# Minibinder variants against an archaeal CN hydrolase domain-containing protein

Target sequence: MKKRFRKKPLIALAQIRYFDISKKNNVEKIKKYIKMAKKANADIICFPESCIHKTETLYFNDTLIKEIREECKKNEIWCIITENLEIKGKRYNVSMLIDRKGEIKGGYRKIHLYGDEVNPGGKIRVFKTDFAKIGIVICWDLAFPELFKRYKDAGAQIVFCPAQWWYDTKAHDEEHEQREMKILESLVTARAYENVYFVALCNPVMESKYQISYSAIASPTKILKKLVGRQGMITAKINLNEIERVQKIYDS

Starting binder sequence: MRKEAKEDIEHVLKNFGLTWSSLRGDEKLKQKIADDAVIIYGIVSDEDDDEKDVRKTVMEIIYEESN

Folding the sequences together gives this model.
Amino acid sequence: MKKRFRKKPLIALAQIRYFDISKKNNVEKIKKYIKMAKKANADIICFPESCIHKTETLYFNDTLIKEIREECKKNEIWCIITENLEIKGKRYNVSMLIDRKGEIKGGYRKIHLYGDEVNPGGKIRVFKTDFAKIGIVICWDLAFPELFKRYKDAGAQIVFCPAQWWYDTKAHDEEHEQREMKILESLVTARAYENVYFVALCNPVMESKYQISYSAIASPTKILKKLVGRQGMITAKINLNEIERVQKIYDS
Amino acid sequence: MRKEAKEDIEHVLKNFGLTWSSLRGDEKLKQKIADDAVIIYGIVSDEDDDEKDVRKTVMEIIYEESN
Repeated sequence: MKKRFRKKPLIALAQIRYFDISKKNNVEKIKKYIKMAKKANADIICFPESCIHKTETLYFNDTLIKEIREECKKNEIWCIITENLEIKGKRYNVSMLIDRKGEIKGGYRKIHLYGDEVNPGGKIRVFKTDFAKIGIVICWDLAFPELFKRYKDAGAQIVFCPAQWWYDTKAHDEEHEQREMKILESLVTARAYENVYFVALCNPVMESKYQISYSAIASPTKILKKLVGRQGMITAKINLNEIERVQKIYDS
Repeated sequence: MRKEAKEDIEHVLKNFGLTWSSLRGDEKLKQKIADDAVIIYGIVSDEDDDEKDVRKTVMEIIYEESN
């Protein structure tokens, strides 16, 4: 059964700082940003890759995840939360989609691993929410345009990319920070442009010169919002009608 | 779907130290087991199934196996 989607859903990205020195997990910070997103009237908030626990692989019904689910329920907001999970004896890098009732609607398992000690995924999934049809990719997946094409073919309107983007020291040179940030912006822009949909990349802030703190929301035609190098939340009102408008131009 | 869904339910039951017979006559527990199984299915399945269809199948299996 299809529901009428809002023409201009509001999405939020939480570029949070990982991890306060005295903290094993980000749960209190995640709950704070969920409340902030609610105050901004966001339909959904997306957090970065591996956002919950500093060191542990979790089970999907861990107490920490239940706390986050409850906060989503209290604020009636969708949330994307990403963590390494152990499921049926295997470990995966998983983005969980939590709805306004605090229920996990499903997940996406990272397909393209980069130094990860987890099992890869293999399948995309478009989630029909009350505000849009959305997809999820994780971090290194952003570098693989065929995944984004699969999302376009499956009808996604917005693709979220929780990430913890690192520059590989084996590829390091003196200009790696500037070059890698330019690459990330180019990837987000190109993926949105070439597939005629919205792409939202959400990175954290970490204390390492090799981690790239760049979060952005791109429309089919431009970057709508970005945040570089500091903790904060960005929001953008997404005009879903732009997808059809621009697509008709390109198909003509 | 059905084979994978049954395996997910069995995993959840094992995780709680339960068997199929533990569910007999306990509708609240059936729903708790089903909720977890639907979540696991949605995360690990390679199929693009509708969550409502998965939940329906999970409940059918639970009723069939727990009686």

All structures here are computed, and the effect of each replacement is inferred from those predictions rather than measured.

## D36E and I39L

The D36E/I39L mutation is predicted to leave affinity about unchanged. Both positions are in binder helix 2. L39 rests against target F60 and I104, as isoleucine does. The longer E36 only grazes F60 and lacks the aspartate's hydrogen bond to target N61. Binder E51 also trades its salt bridge with target K105 for one with R125, so gains and losses may cancel. The starting design remains the template, the best design so far and the basis of the next mutant.

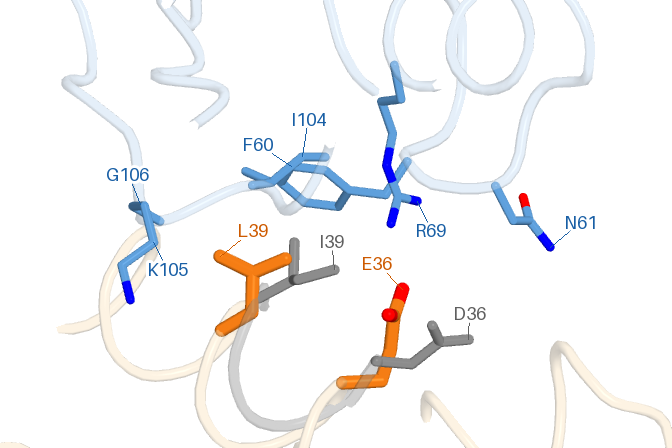
D36E and I39L near target F60, N61 and I104, with old side chains gray, new ones orange and target residues blue. In every panel, a dashed line is a polar contact in that particular model; the text follows the consensus of the predictions, so the two can differ.

## I40A and I43S

The short version for I40A/I43S: likely much worse binding. In the template, helix 2 sets I40 against target F60, and I43 against I87 and V94 on the target's strands. With small side chains at both positions, the model cannot place the binder reliably, probably because too little nonpolar surface remains to cover this patch. Neither replacement is kept.

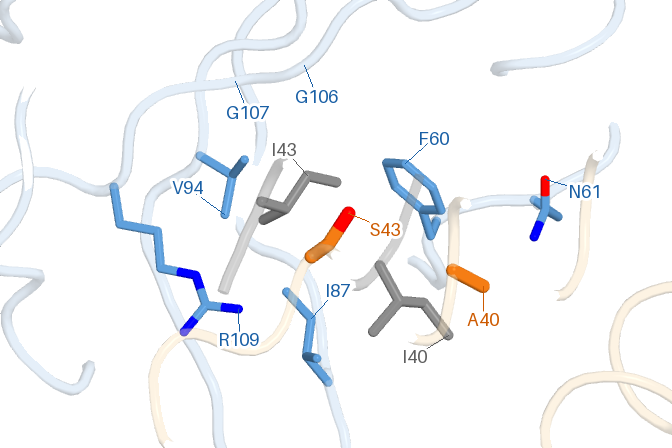
I40A and I43S with target F60, I87 and V94.

## D36E and I43A

D36E with I43A in the binding helix is predicted to strongly disfavor binding. Again no dependable bound structure emerges. Since D36E is tolerated alongside I39L, suspicion falls on I43A, whose methyl group is probably too short to reach target I87 and V94. The template is unchanged.

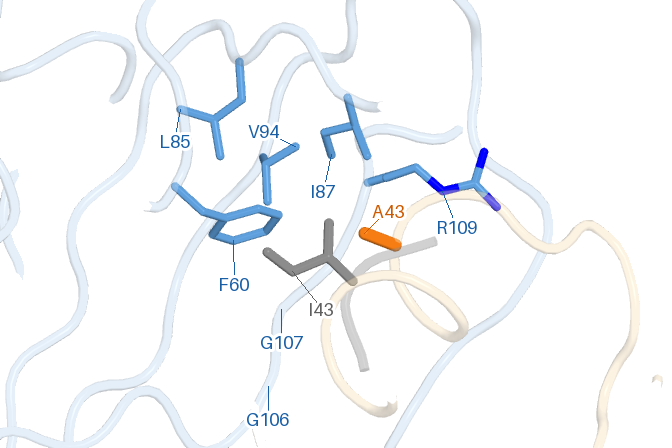
I43A with target I87, V94 and R109.

## H11Y and I39V

In mutant H11Y/I39V, predicted target binding is enhanced. In binder helix 1, H11 hydrogen-bonds to target Y59 and lies against K88. Tyrosine gives up the Y59 bond but keeps K88, adds packing on I87 and hydrogen-bonds to the backbone of target E86. Its longer reach plausibly suits this strand. The smaller V39 still touches target F60 and I104.

Elsewhere, binder N15 engages target N61, the backbone of binder G42 bonds to K123, and binder I43 loses contact with I87. The benefit cannot be assigned to either replacement alone, and both enter the template.

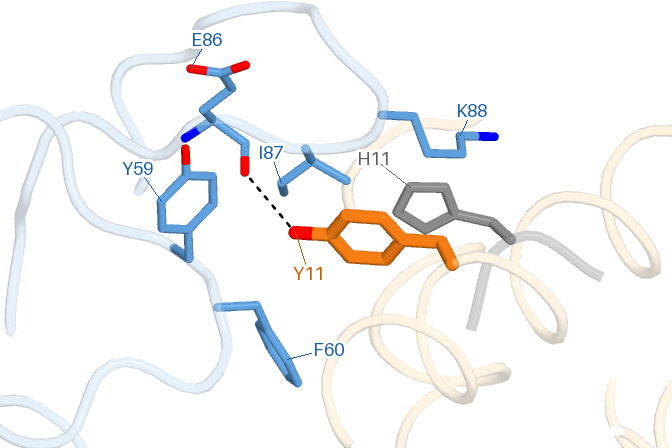
H11Y with target Y59, E86, I87 and K88.

## N15H and E51P

Predicted binding strength for N15H/E51P is lower than for the template. N15, in helix 1, packs against target N61 and bonds to it through its own backbone, whereas histidine leans on Y59 instead. Proline at 51 removes the salt bridge to target R125 and, lacking an amide hydrogen, may disturb helix 3. New hydrogen bonds from binder D36 to target Y59 and N61 apparently do not compensate, and the pair is dropped.

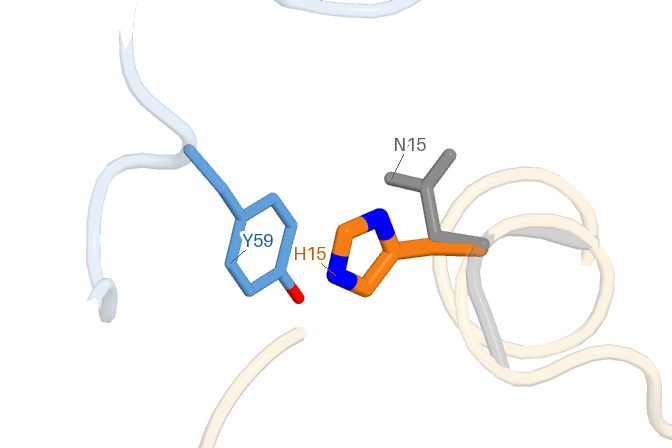
N15H beside target Y59, with the old binder laid onto the new pose.

## Y11I and F16W

The Y11I/F16W mutation is expected to compromise affinity. Isoleucine keeps contact with target K88, but has no hydroxyl for the E86 backbone and no longer reaches I87. Also in helix 1, F16 merely brushes target N61, and tryptophan finds no lasting partner. The backbone bond from binder N15 to N61 disappears too. The result fits a useful role for Y11, which stays, though W16 may share the blame.

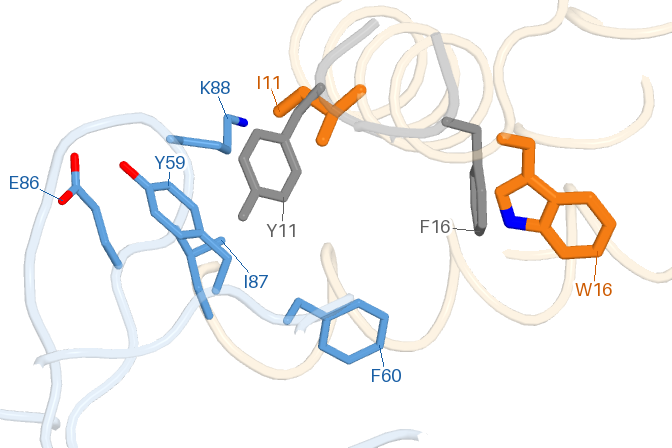
Y11I and F16W with target E86, I87 and K88.

## V39I and V58I

The short version for V39I/V58I: likely worse binding. Restoring isoleucine at 39 gives the same packing partners, target F60 and I104, while position 58 in helix 3 makes no stable target contact in either form. Binder N15 loses its hold on target N61, and binder E51 its salt bridge to R125. The added bulk may nudge the helices, but the local contacts do not show how. Both valines stay.

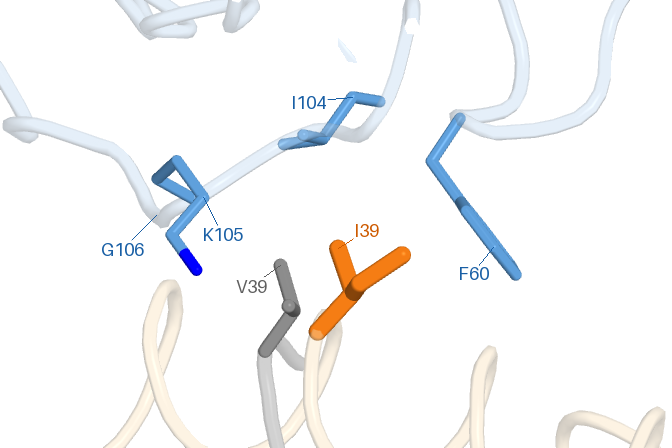
V39I with target F60 and I104.

## D8A and E47D

D8A with E47D is predicted to disfavor binding. D8, in helix 1, forms a salt bridge with target K88 that alanine cannot make. Position 47, in the loop after helix 2, bonds to target K123 through its backbone with either acid present. The missing charge pair is therefore the likelier cause, and the template stands.

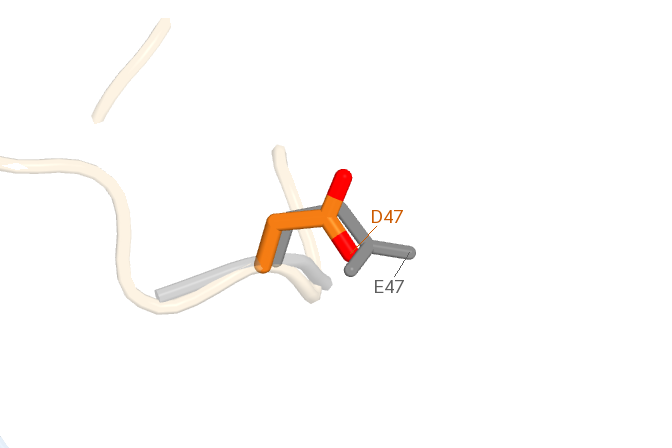
Close-up of E47D, with no target residue near enough to be drawn.

## D8R and E47R

In mutant D8R/E47R, modelled target binding is sharply diminished. R8 loses the salt bridge and puts a positive charge where target K88 had an acidic partner. R47 retains the backbone bond to target K123. Reversing both charges against a surface rich in lysine and arginine may add repulsion, which would explain a larger drop than with D8A/E47D. Neither arginine is retained.

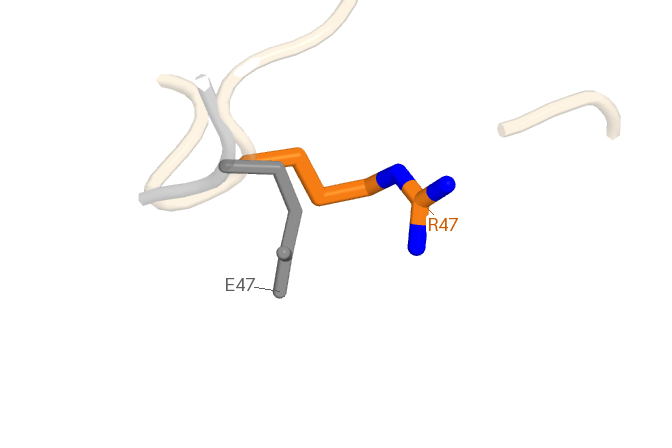
Close-up of E47R, with no target residue within drawing range.

## G42R and I43L

Computed binding strength for G42R/I43L falls below that of the template. Arginine, in helix 2, lies against target K105 and lacks the glycine's backbone bond to K123. Leucine keeps the backbone bond to target R109, but its side chain moves from V94, G107 and R109 to I87, M96 and I104. The binder shifts, and its Y11 loses target E86 and I87. A long side chain in place of glycine may keep the helix from sitting close to the strand. The pair is set aside.

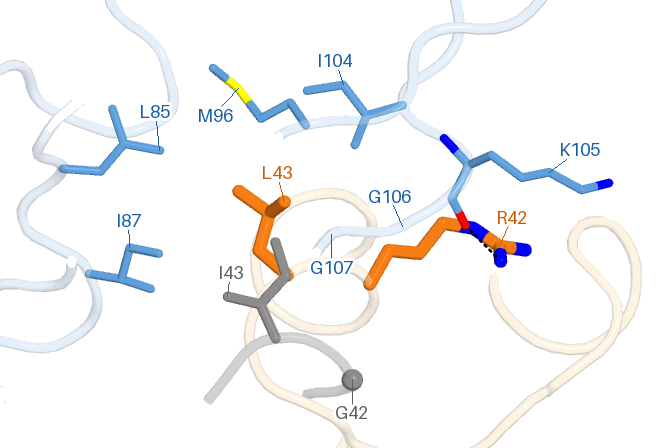
G42R and I43L with target I87, M96, I104 and K105.

## E7D and I43M

The E7D/I43M mutation is predicted to weaken affinity. Either acid at position 7 in helix 1 only skims target K88. Methionine keeps target V94, G107 and the backbone bond to R109, but packs on F60 in place of R109. Together with the serine, alanine and leucine mutants, this suggests that position 43 needs isoleucine's branched shape as well as nonpolar bulk, although each came with a second replacement. The template keeps E7 and I43.

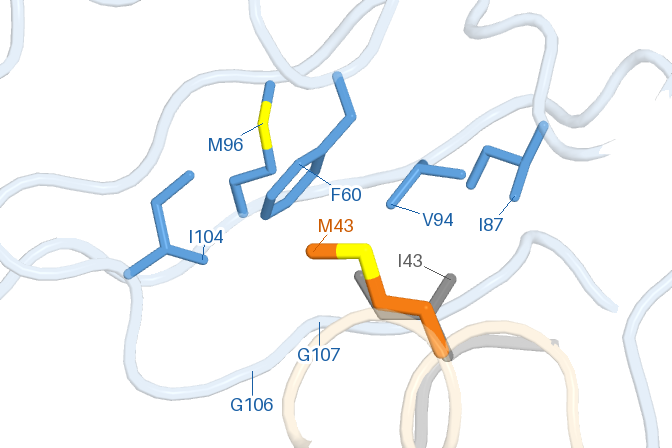
I43M with target F60, V94 and G107.

## E4P and E7F

The short version for E4P/E7F: likely worse binding. Both helix 1 glutamates lie at the fringe of target K88. Proline has no persistent contact, phenylalanine stays marginal, and binder I40 loses a contact with target I87. These small changes explain little, though removing acids near a lysine or disturbing the helix with proline could contribute. Both glutamates remain.

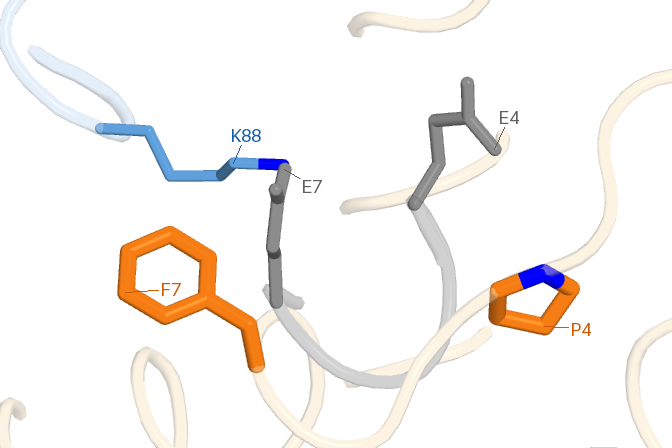
E4P and E7F near target K88.

## V44W and D46E

V44W with D46E is predicted to disfavor binding heavily. V44, at the end of helix 2, rests on target I87 and Y92 and bonds through its backbone to R109. Tryptophan reaches L85 and V94 as well, but that bond is lost, binder I43 leaves V94, and binder N15 leaves target N61. In the adjoining loop, E46 preserves the salt bridge to R109. The large indole ring probably crowds out better interactions, and the mutant is discarded.

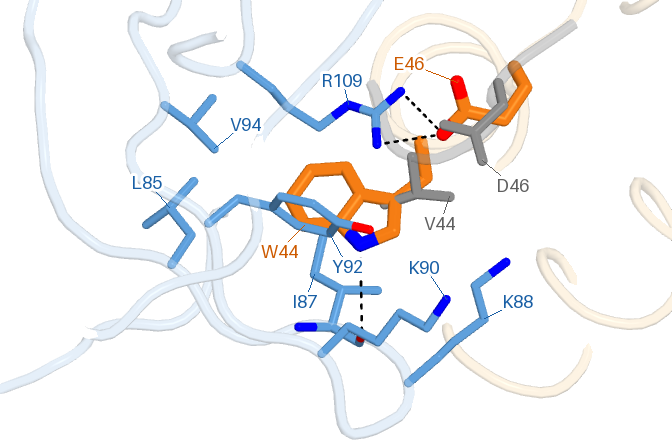
V44W and D46E with target I87, Y92, V94 and R109.

## S21D and E47K

In mutant S21D/E47K, predicted target binding is roughly preserved. Loop position 21 has no regular target contact before or after. K47 keeps the backbone bond to target K123, and binder N15 loses only its packing on N61. A positive charge thus seems tolerable at 47, pointing to D8R as the main liability in D8R/E47R. The template does not change.

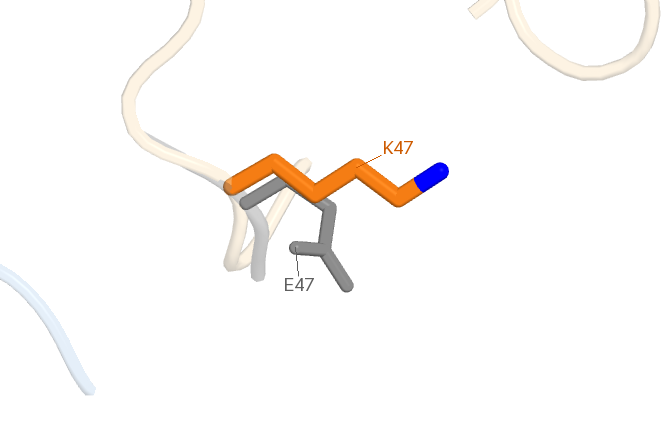
Close-up of E47K, with no target residue close enough to show.

## N15S and F16N

Predicted binding strength for N15S/F16N is higher than for the template. Serine keeps the backbone bond to target N61 without the asparagine's packing, and N16 touches N61 as lightly as phenylalanine does. Binder I40 loses its contact with target I87. The contacts do not explain the gain, though smaller polar residues may sit more easily beside this target loop. Both replacements join the template.

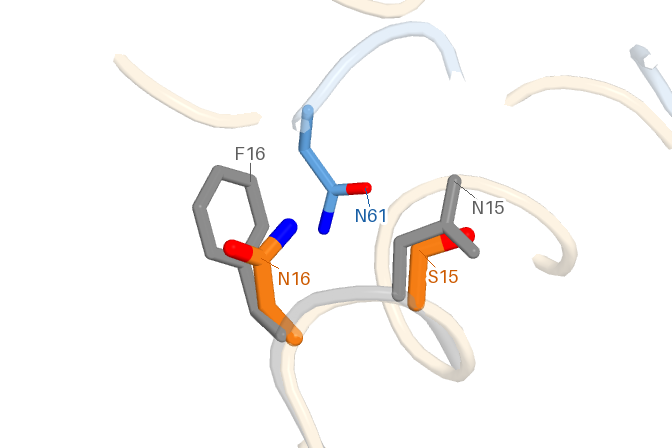
N15S and F16N beside target N61.

## E7W and D36V

The E7W/D36V mutation is expected to reduce affinity. Tryptophan packs more fully against target K88 than glutamate does, and valine lies on target F60 as aspartate does. With no contact lost, the cause is unclear, but removing acids from a binder facing a basic surface may outweigh the added packing. Neither replacement is carried forward.

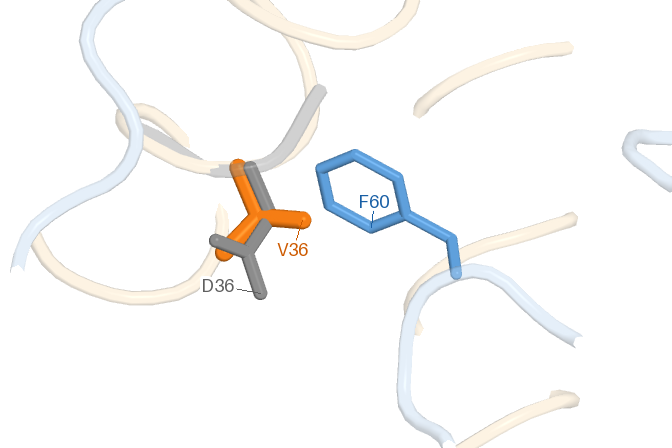
D36V against target F60.

## V39I and G42L

The short version for V39I/G42L: likely worse binding. I39 again meets target F60 and I104, while the backbone bond at position 42 switches from target K123 to R125. Binder Y11 loses target E86 and I87 and bonds to the K88 backbone instead, and binder S15 releases N61. A salt bridge from binder E51 to target K105 appears. As with G42R, added bulk may reseat the helices, although V39I could also contribute. The template stays as it is.

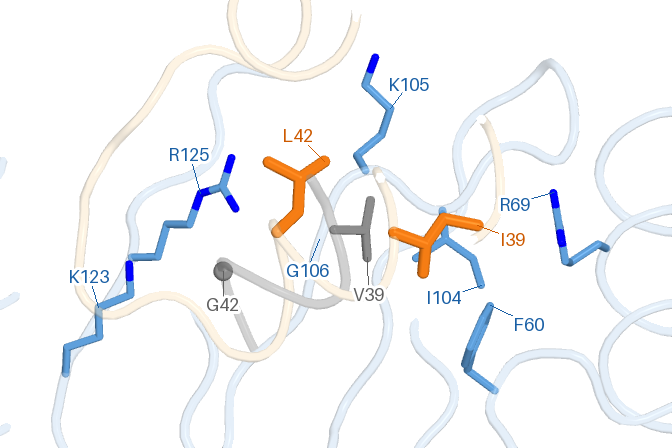
V39I and G42L with target F60, I104, K123 and R125.

## What the predictions favor

The best design carries H11Y, N15S, F16N and I39V. Its modelled interface is confident, and it is predicted to bind far better than the starting binder.

Final binder sequence: MRKEAKEDIEYVLKSNGLTWSSLRGDEKLKQKIADDAVVIYGIVSDEDDDEKDVRKTVMEIIYEESN

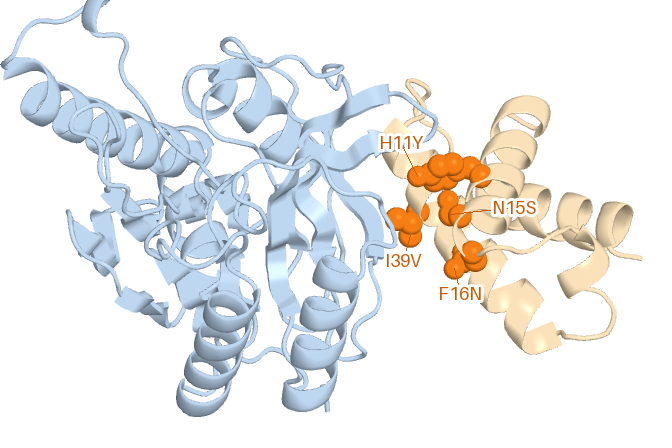
The final complex, with the target pale blue, the binder pale orange and side chains that differ from the start as orange spheres.

The predictions favor a binder whose helix 2 covers the target's nonpolar patch with modest, branched side chains: V39 on F60 and I104, I40 on F60, I43 on V94 and G107, and V44 on I87 and Y92. Glycine is preferred at binder position 42, and backbone bonds from this helix and the following loop hold target R109 and K123.

In helix 1, they favor tyrosine at 11, reaching target E86, I87 and K88, and the polar S15/N16 pair beside target N61. Around the edge, acids match the target's positive charges: binder D8 with K88, D46 with R109 and E51 with R125. Binder position 47 works through its backbone and appears more permissive.

Because the replacements come in pairs, individual roles remain inferences. The changes the predictions most advise against are shrinking binder I43, placing a bulky ring at 44 and reversing the charge at 8. They also discourage reshaping I43, adding a large side chain at 42, and removing acids that face the target's lysines and arginines.